A glutamate projects from a helix of Sm protein G from Trichomonas vaginalis, placing a negative charge beside a largely hydrophobic surface and the edge of a β-strand. This site is the target of a nanobody (VHH) of 114 residues. All structures and binding effects described here are inferred by computation, not observed in experiment.

Target sequence: MSVQMTQAQPPYPELKGHLQKQVKIMLNKDREVSGILTGFDHFMNLTIRDAQIKTPYDKAPVFCNSCVIRGTMILSVETLN

Starting nanobody: QVQLQESGGGLVQAGGSLRLSCAASGSTSGIDGMGWYRQAPGKQREFVAISIRGILFYAGSVKGRFTISRDNAKNTVYLQMNSLEPEDTAVYYCNVRVGTREYWGQGTQVTVSA

A model of the two together, with the target as the first chain:
């Protein structure tokens, strides 16, 4: 991936500290993504490995080996110990 | 220069709640992040929560108990702290980000007694 996906500017220490850690991401429309944060860019787009995507109306989560979450859709990011 | 005014700390019993506020003034054009860190005696300062470009970030240790919010018209960030535990005892510092620069408040003490 390009330099702008992993380290362009300015570094947000809290995001760098979340790299390679399990995170839970709340999205608009009550959707959730959990997985390992592998990168981010200046626009707060996030790359997630081993993602589990949960929507409020689906009975089972959707799994994805790798996904990109658009920053404009993200409401919150939380580390999972 | 950005000036920060923190308030809302104090002494509270375990299980209680506090709401911290941090108002930014001065050269506030271009603020893209406002949030909170904390430092207990003898420990490193640790991340608590921050709002960056409308996206909320939380440390796992405050999961579900703390809520960050912002009033952009007032350049003020809030931290609603519920279900407080003695381990939350620390000096809480406001952190404001303007591009590559960051600014820190003087800190407000939060003490949670058993």
């Amino acid at each position: 991936m390009s330099v702008q996906m992993t380290q362009a500017q300015p570094p947000y220490p809290e995001l760098k500290g979340h790299l390679q850690k399990q995170v839970k991401i709340m999205l608009n429309k009550d959707r959730e993504v959990s997985g390992i944060l592998t990168g981010f860019d200046h626009f707060m787009n996030l790359t997630i490995r081993d993602a589990q995507i949960k929507t409020p109306y689906d009975k089972a989560p959707v799994f994805c080996n790798s996904c990109v979450i658009r920053g404009t859709m993200i409401l919150s990011v939380e580390t999972l110990n | 220069q950005v000036q920060l005014q923190e308030s809302g700390g104090g002494l509270v019993q375990a299980g209680g709640s506090l709401r911290l506020s941090c108002a930014a003034s001065g050269s506030t054009s271009g603020i893209d992040g406002m949030g909170w860190y904390r430092q207990a005696p003898g420990k490193q300062r640790e991340f608590v929560a921050i709002s960056i470009r409308g996206i909320l970030f939380y440390a796992g240790s405050v999961k579900g108990r703390f809520t960050i919010s912002r009033d952009n018209a007032k350049n003020t960030v809030y931290l609603q702290m519920n279900s407080l535990e003695p381990e939350d005892t620390a000096v809480y510092y406001c952190n404001v980000r303007v591009g590559t620069r960051e600014y820190w408040g003087q800190g407000t003490q939060v003490t949670v007694s058993a």

Numbering is sequential along each chain and follows no antibody convention. The target's glutamate, E14, initially touches the binder's F47, I50 and I52 and forms a salt bridge with its R97. In CDR2, the backbones of L56 and Y58 pair with the target strand at L75 and V77, while F57 rests against the target's L15, M44 and V77. Each candidate carries edits to the binder and is compared with the baseline, the best design up to that point.

The D32N/T100G candidate is predicted to bind about as well as the starting design. Position 32, in CDR1, has no persistent contact as either acid or amide. In CDR3, T100 lies against the target's P10, whereas glycine only grazes A8 and Q9, and the pose shifts. Both positions appear peripheral here, and the baseline is unchanged.

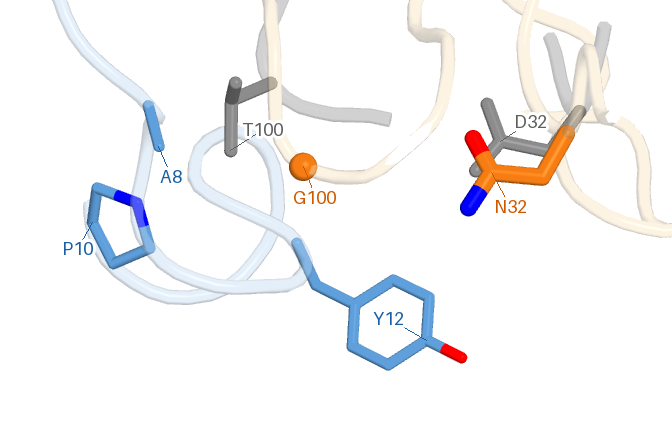
T100G and D32N near target A8, P10 and Y12, with old side chains in gray, new ones in orange and target residues in blue. In every panel, a dashed line is a polar contact in that particular model; the text goes by what most predictions agree on, which may be fewer bonds.

In simulations of the complex, R53S/F57H is predicted to bind less favorably than the baseline and is set aside. No reliable pose emerges, so only the former contacts can be read. R53 hydrogen-bonds to the backbone of the target's H42, which serine may be too short to reach, and histidine is a more polar partner than F57 for the target's L15, M44 and V77.

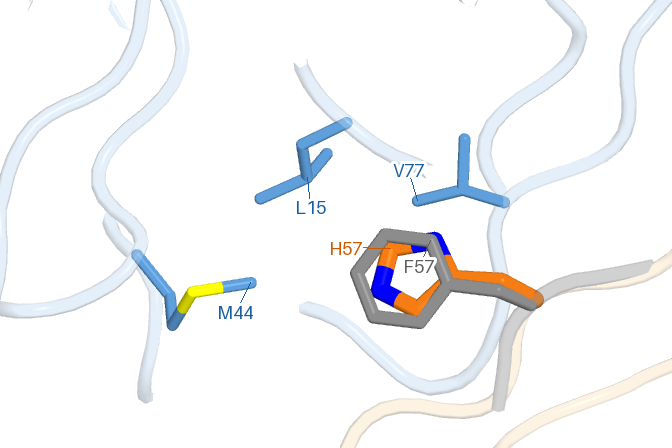
F57H, overlaid on the earlier pose, with target L15, M44 and V77.

Once T100V/E102R is made, the predicted interaction is strengthened, and this candidate becomes the baseline. V100 gives up the threonine's contact with the target's P10, while R102 forms a salt bridge with E14 where E102 had no lasting partner. Reversing a charge near an acidic residue is a plausible source of the gain, although the two CDR3 edits are not separated.

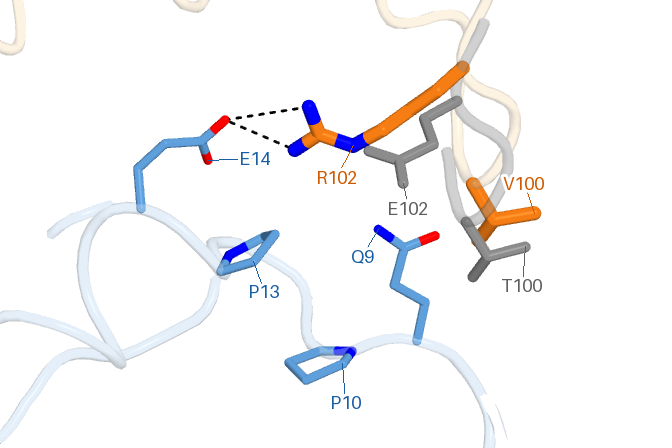
E102R and T100V with target Q9, P10, P13 and E14.

With F57I/R97T/R102I, the binder is expected to hold the target far more loosely, and the edits are dropped. The model finds no dependable arrangement. The candidate removes the aromatic ring at 57, R97's hydrogen bond to the backbone of the target's P11, and R102's salt bridge with E14, so no single loss can be blamed.

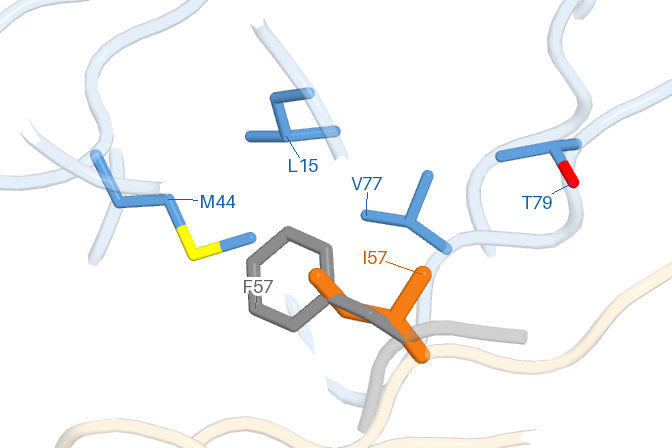
F57I with target L15, M44, V77 and T79.

The F57L/R97S/R102P candidate is predicted to bind far worse and is discarded. The same interactions are at stake, and the pose is again uncertain. Leucine keeps position 57 hydrophobic but lacks a broad, flat face, and proline may also constrain the CDR3 backbone.

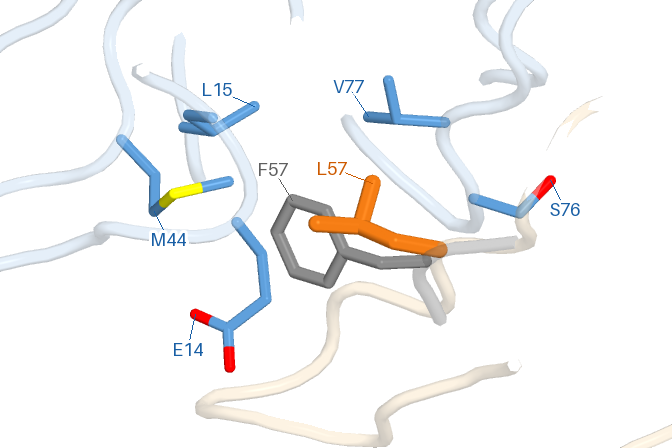
F57L, overlaid on the earlier pose, with target E14, L15, M44, S76 and V77.

In the modelled complex, F57W binds far more favorably and becomes the baseline. Tryptophan retains the target's L15 and V77 and, although M44 drops out, reaches H18, L37 and L46. Nearby, the binder's F47 moves from E14 to H18, and its Y37 loses a hydrogen bond to E14. Because the edit stands alone, the gain belongs to it, probably because the larger indole fills a hydrophobic pocket between helix and sheet more completely.

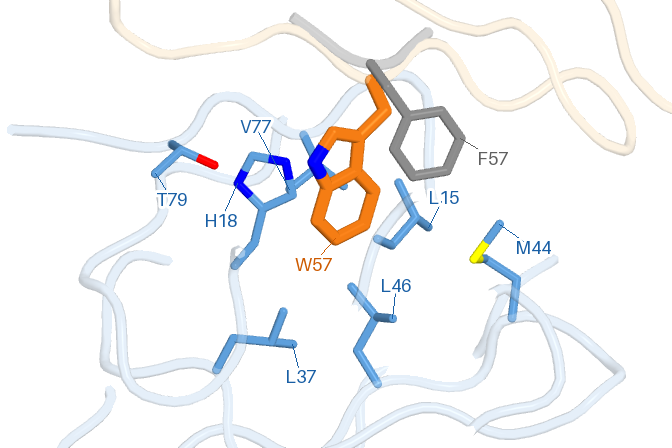
F57W with target L15, H18, L37, M44, L46, V77 and T79.

Once W57S/R97N is introduced, the computed interaction is severely undermined, and the baseline stands. S57 hydrogen-bonds to the target's H18 and the backbone of E14 but abandons the hydrophobic contacts. N97 still touches the target's Y12 but loses the salt bridge with E14. The pose shifts, and the binder's L56 no longer pairs with L75. New polar bonds seem a poor exchange for these losses.

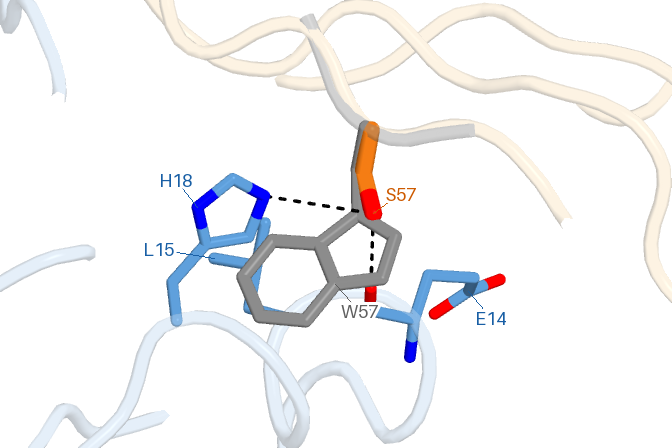
W57S with target E14, L15 and H18, the earlier binder overlaid on the new pose.

With I55N, the binder is predicted to hold the target far more loosely, so isoleucine is retained. I55, in CDR2, lies against the target's M44, G71 and I74, and asparagine keeps M44 and I74. So small a change in contacts hardly accounts for the effect. The likelier cost is burying an amide against nonpolar side chains that cannot replace its bonds to water.

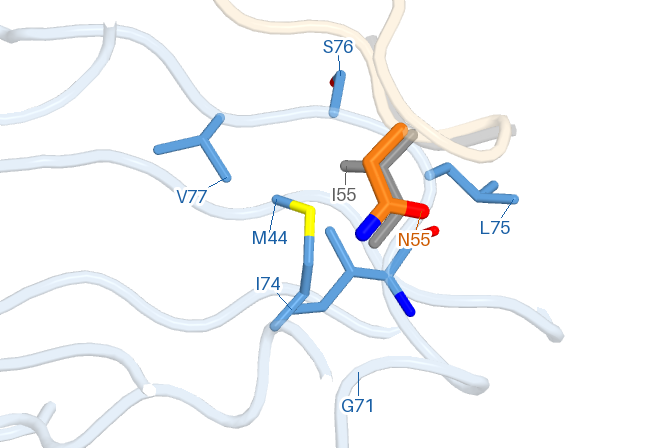
I55N with target M44, G71, I74, L75, S76 and V77.

The S29F/Y58F/R97S candidate is predicted to bind far better and is carried forward as the baseline. Position 29, in CDR1, makes no sustained contact before or after, and F58 preserves the tyrosine's backbone bonds to the target's V77 and T79. S97 hydrogen-bonds to E14 in place of the arginine's salt bridge, and R102 loses its own bridge to E14. Elsewhere, the binder's D32 meets Y12, R53 meets M44, and W57 gains a hydrogen bond to T79. The interface may be settling into a closer fit, but no one edit can take the credit. R97S also belonged to the earlier F57L candidate, which shows how little a combined result says about its parts.

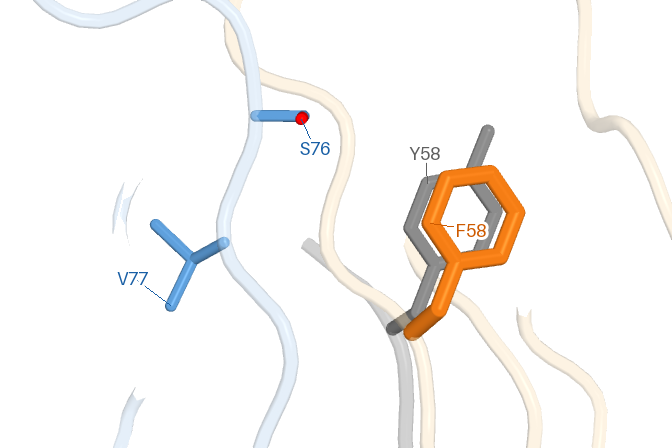
Y58F with target S76 and V77.

In simulations, W57M is expected to bind far less favorably, and it is not adopted. Methionine keeps the target's L15 and M44 but loses H18, L37, V77 and the hydrogen bond to T79. The binder's D32 and I52 also lose contacts with Y12 and E14, respectively. Hydrophobicity alone appears insufficient, as a slender, flexible chain supplies neither the indole's breadth nor its NH donor.

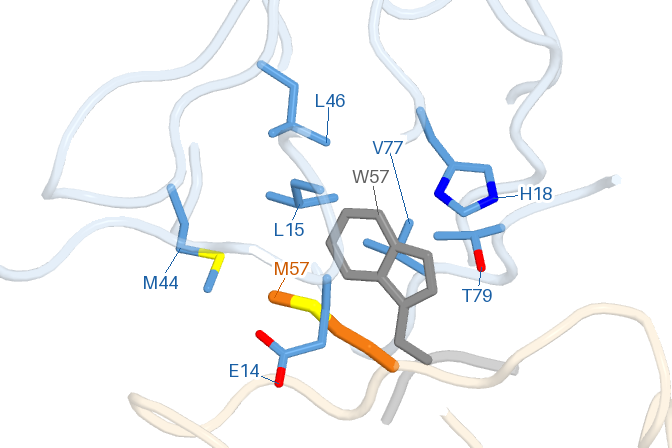
W57M with target E14, L15, H18, M44, L46, V77 and T79.

Once L56F/F58W/A59L is made, the predicted interaction is weakened, and the baseline is kept. F56 retains the backbone bond to the target's V77 but loses that to L75. W58 keeps the strand pairing and adds contact with S76, while position 59 remains marginal. The binder's K63 gains a salt bridge with the target's E78 but also approaches the like-charged K24. The added bulk may disturb the alignment of the strands.

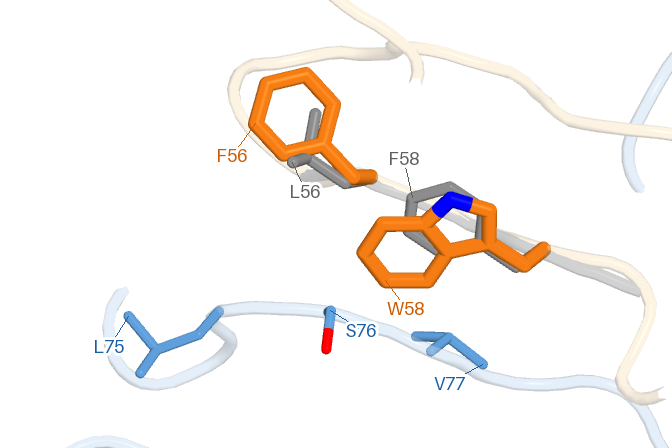
F58W and L56F with target L75, S76 and V77.

With R53K/L56Y/W57Q, the binder is expected to attach far more loosely, and none of the edits is retained. No trustworthy pose is obtained. The edits affect R53's hydrogen bond to the target's Y12, the strand pairing at 56 and the pocket at 57. A polar glutamine in that pocket is a reasonable suspect, though it is not isolated.

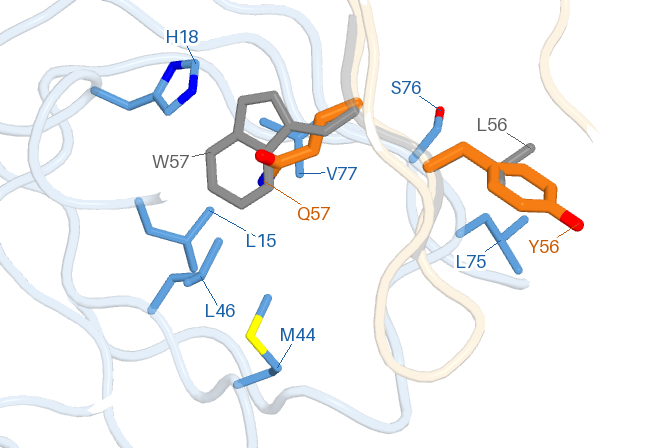
W57Q and L56Y, overlaid on the earlier pose, with target L15, H18, M44, L46, L75, S76 and V77.

The D32R/F58Y candidate is predicted to bind about the same, leaving the baseline in place. R32 keeps the contact with the target's Y12 and adds a salt bridge with E14, while the binder's R102 loses contact with P13. Y58 makes the same backbone bonds as F58. Unless the edits offset each other, neither the new salt bridge nor the restored hydroxyl matters much.

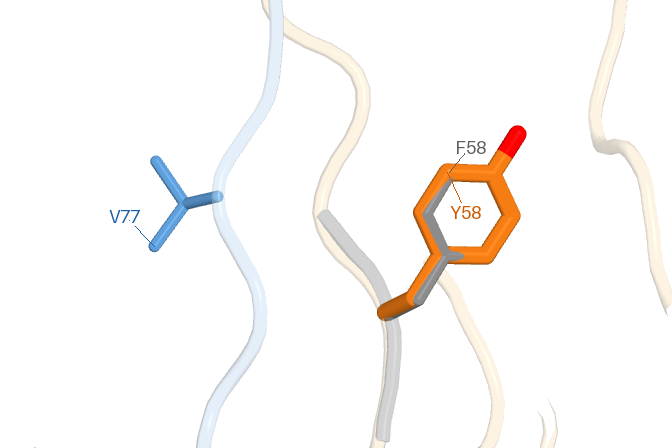
F58Y beside target V77.

In the computed complex, F58M is predicted to bind less favorably, and phenylalanine stays. The backbone bonds to the target's V77 and T79 persist, so the contacts do not explain the decline. A ring of phenylalanine's size may help support the binder's own strand.

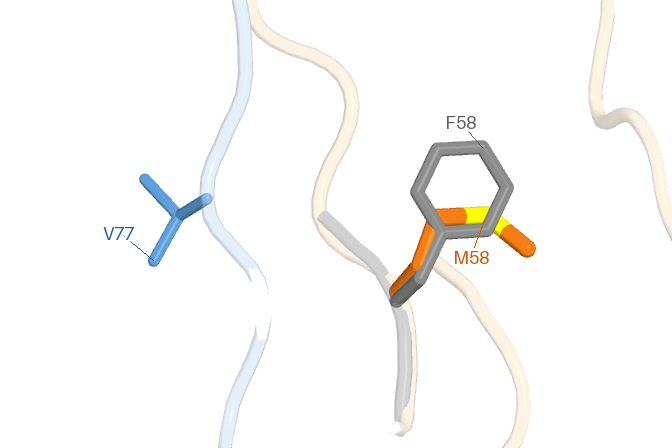
F58M beside target V77.

Once I50A/W57Y is made, the modelled interaction is greatly undermined, and the pair is rejected. The pose cannot be assigned with assurance. Alanine removes most of a side chain that rests against the target's E14, while tyrosine is smaller than tryptophan and brings a hydroxyl to a largely nonpolar pocket. Either edit could be responsible.

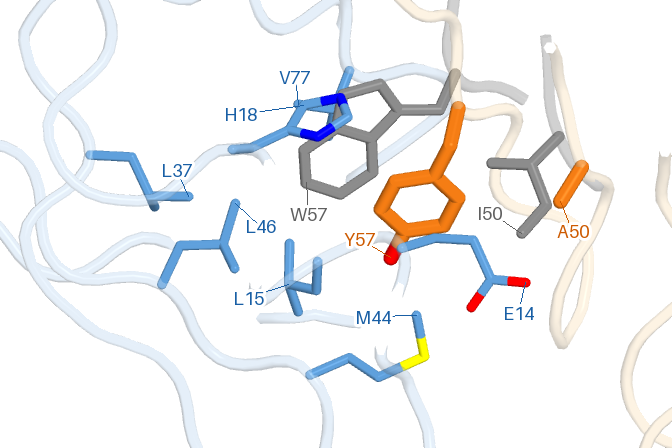
W57Y and I50A with target E14, L15, H18, L37, M44, L46 and V77.

With W57N, the binder is predicted to hold the target far more loosely, and the baseline remains. No credible pose is found. Asparagine can donate a hydrogen bond, but it is presumably too small and polar to replace the indole among the target's L15, L37, M44 and V77.

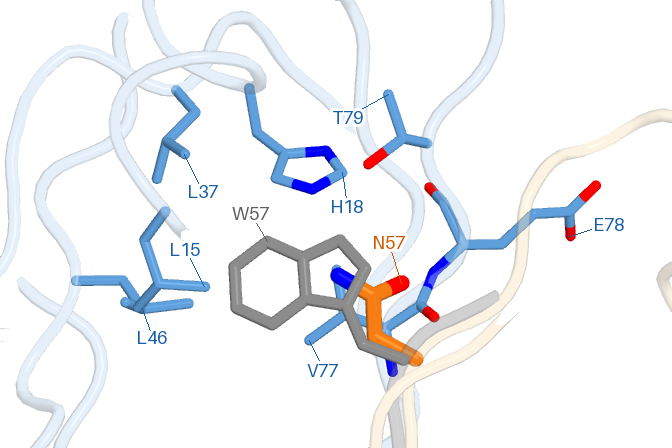
W57N, overlaid on the earlier pose, with target L15, H18, L37, L46, V77, E78 and T79.

The best design overall carries S29F/F57W/Y58F/R97S/T100V/E102R. Its interface is modelled with confidence, and it is predicted to bind far better than the starting nanobody.

Final sequence: QVQLQESGGGLVQAGGSLRLSCAASGSTFGIDGMGWYRQAPGKQREFVAISIRGILWFAGSVKGRFTISRDNAKNTVYLQMNSLEPEDTAVYYCNVSVGVRRYWGQGTQVTVSA

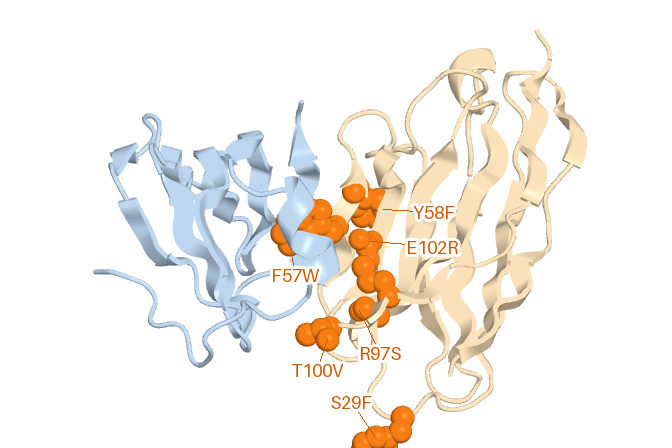
The final complex, with the target in pale blue, the binder in pale orange and side chains that differ from the start as orange spheres.

The predictions favor an interface built around CDR2. Above all, they favor tryptophan at binder position 57, set among the target's L15, H18, L37, M44 and V77 and hydrogen-bonded to T79. Position 55 is best kept nonpolar against the target's M44 and I74. The backbones of binder residues 56, 58 and 60 should pair with the target's L75, V77 and T79, with leucine at 56 and phenylalanine, or probably tyrosine, at 58.

Around the target's Y12 and E14, the favored design retains I50, I52 and R53 and adds S97 and R102, though these residues are not tested individually. A salt bridge with E14 appears optional, since the best design has none. The predictions weigh against smaller or more polar residues at 57, an amide at 55, methionine at 58, and enlarging positions 56, 58 and 59 together.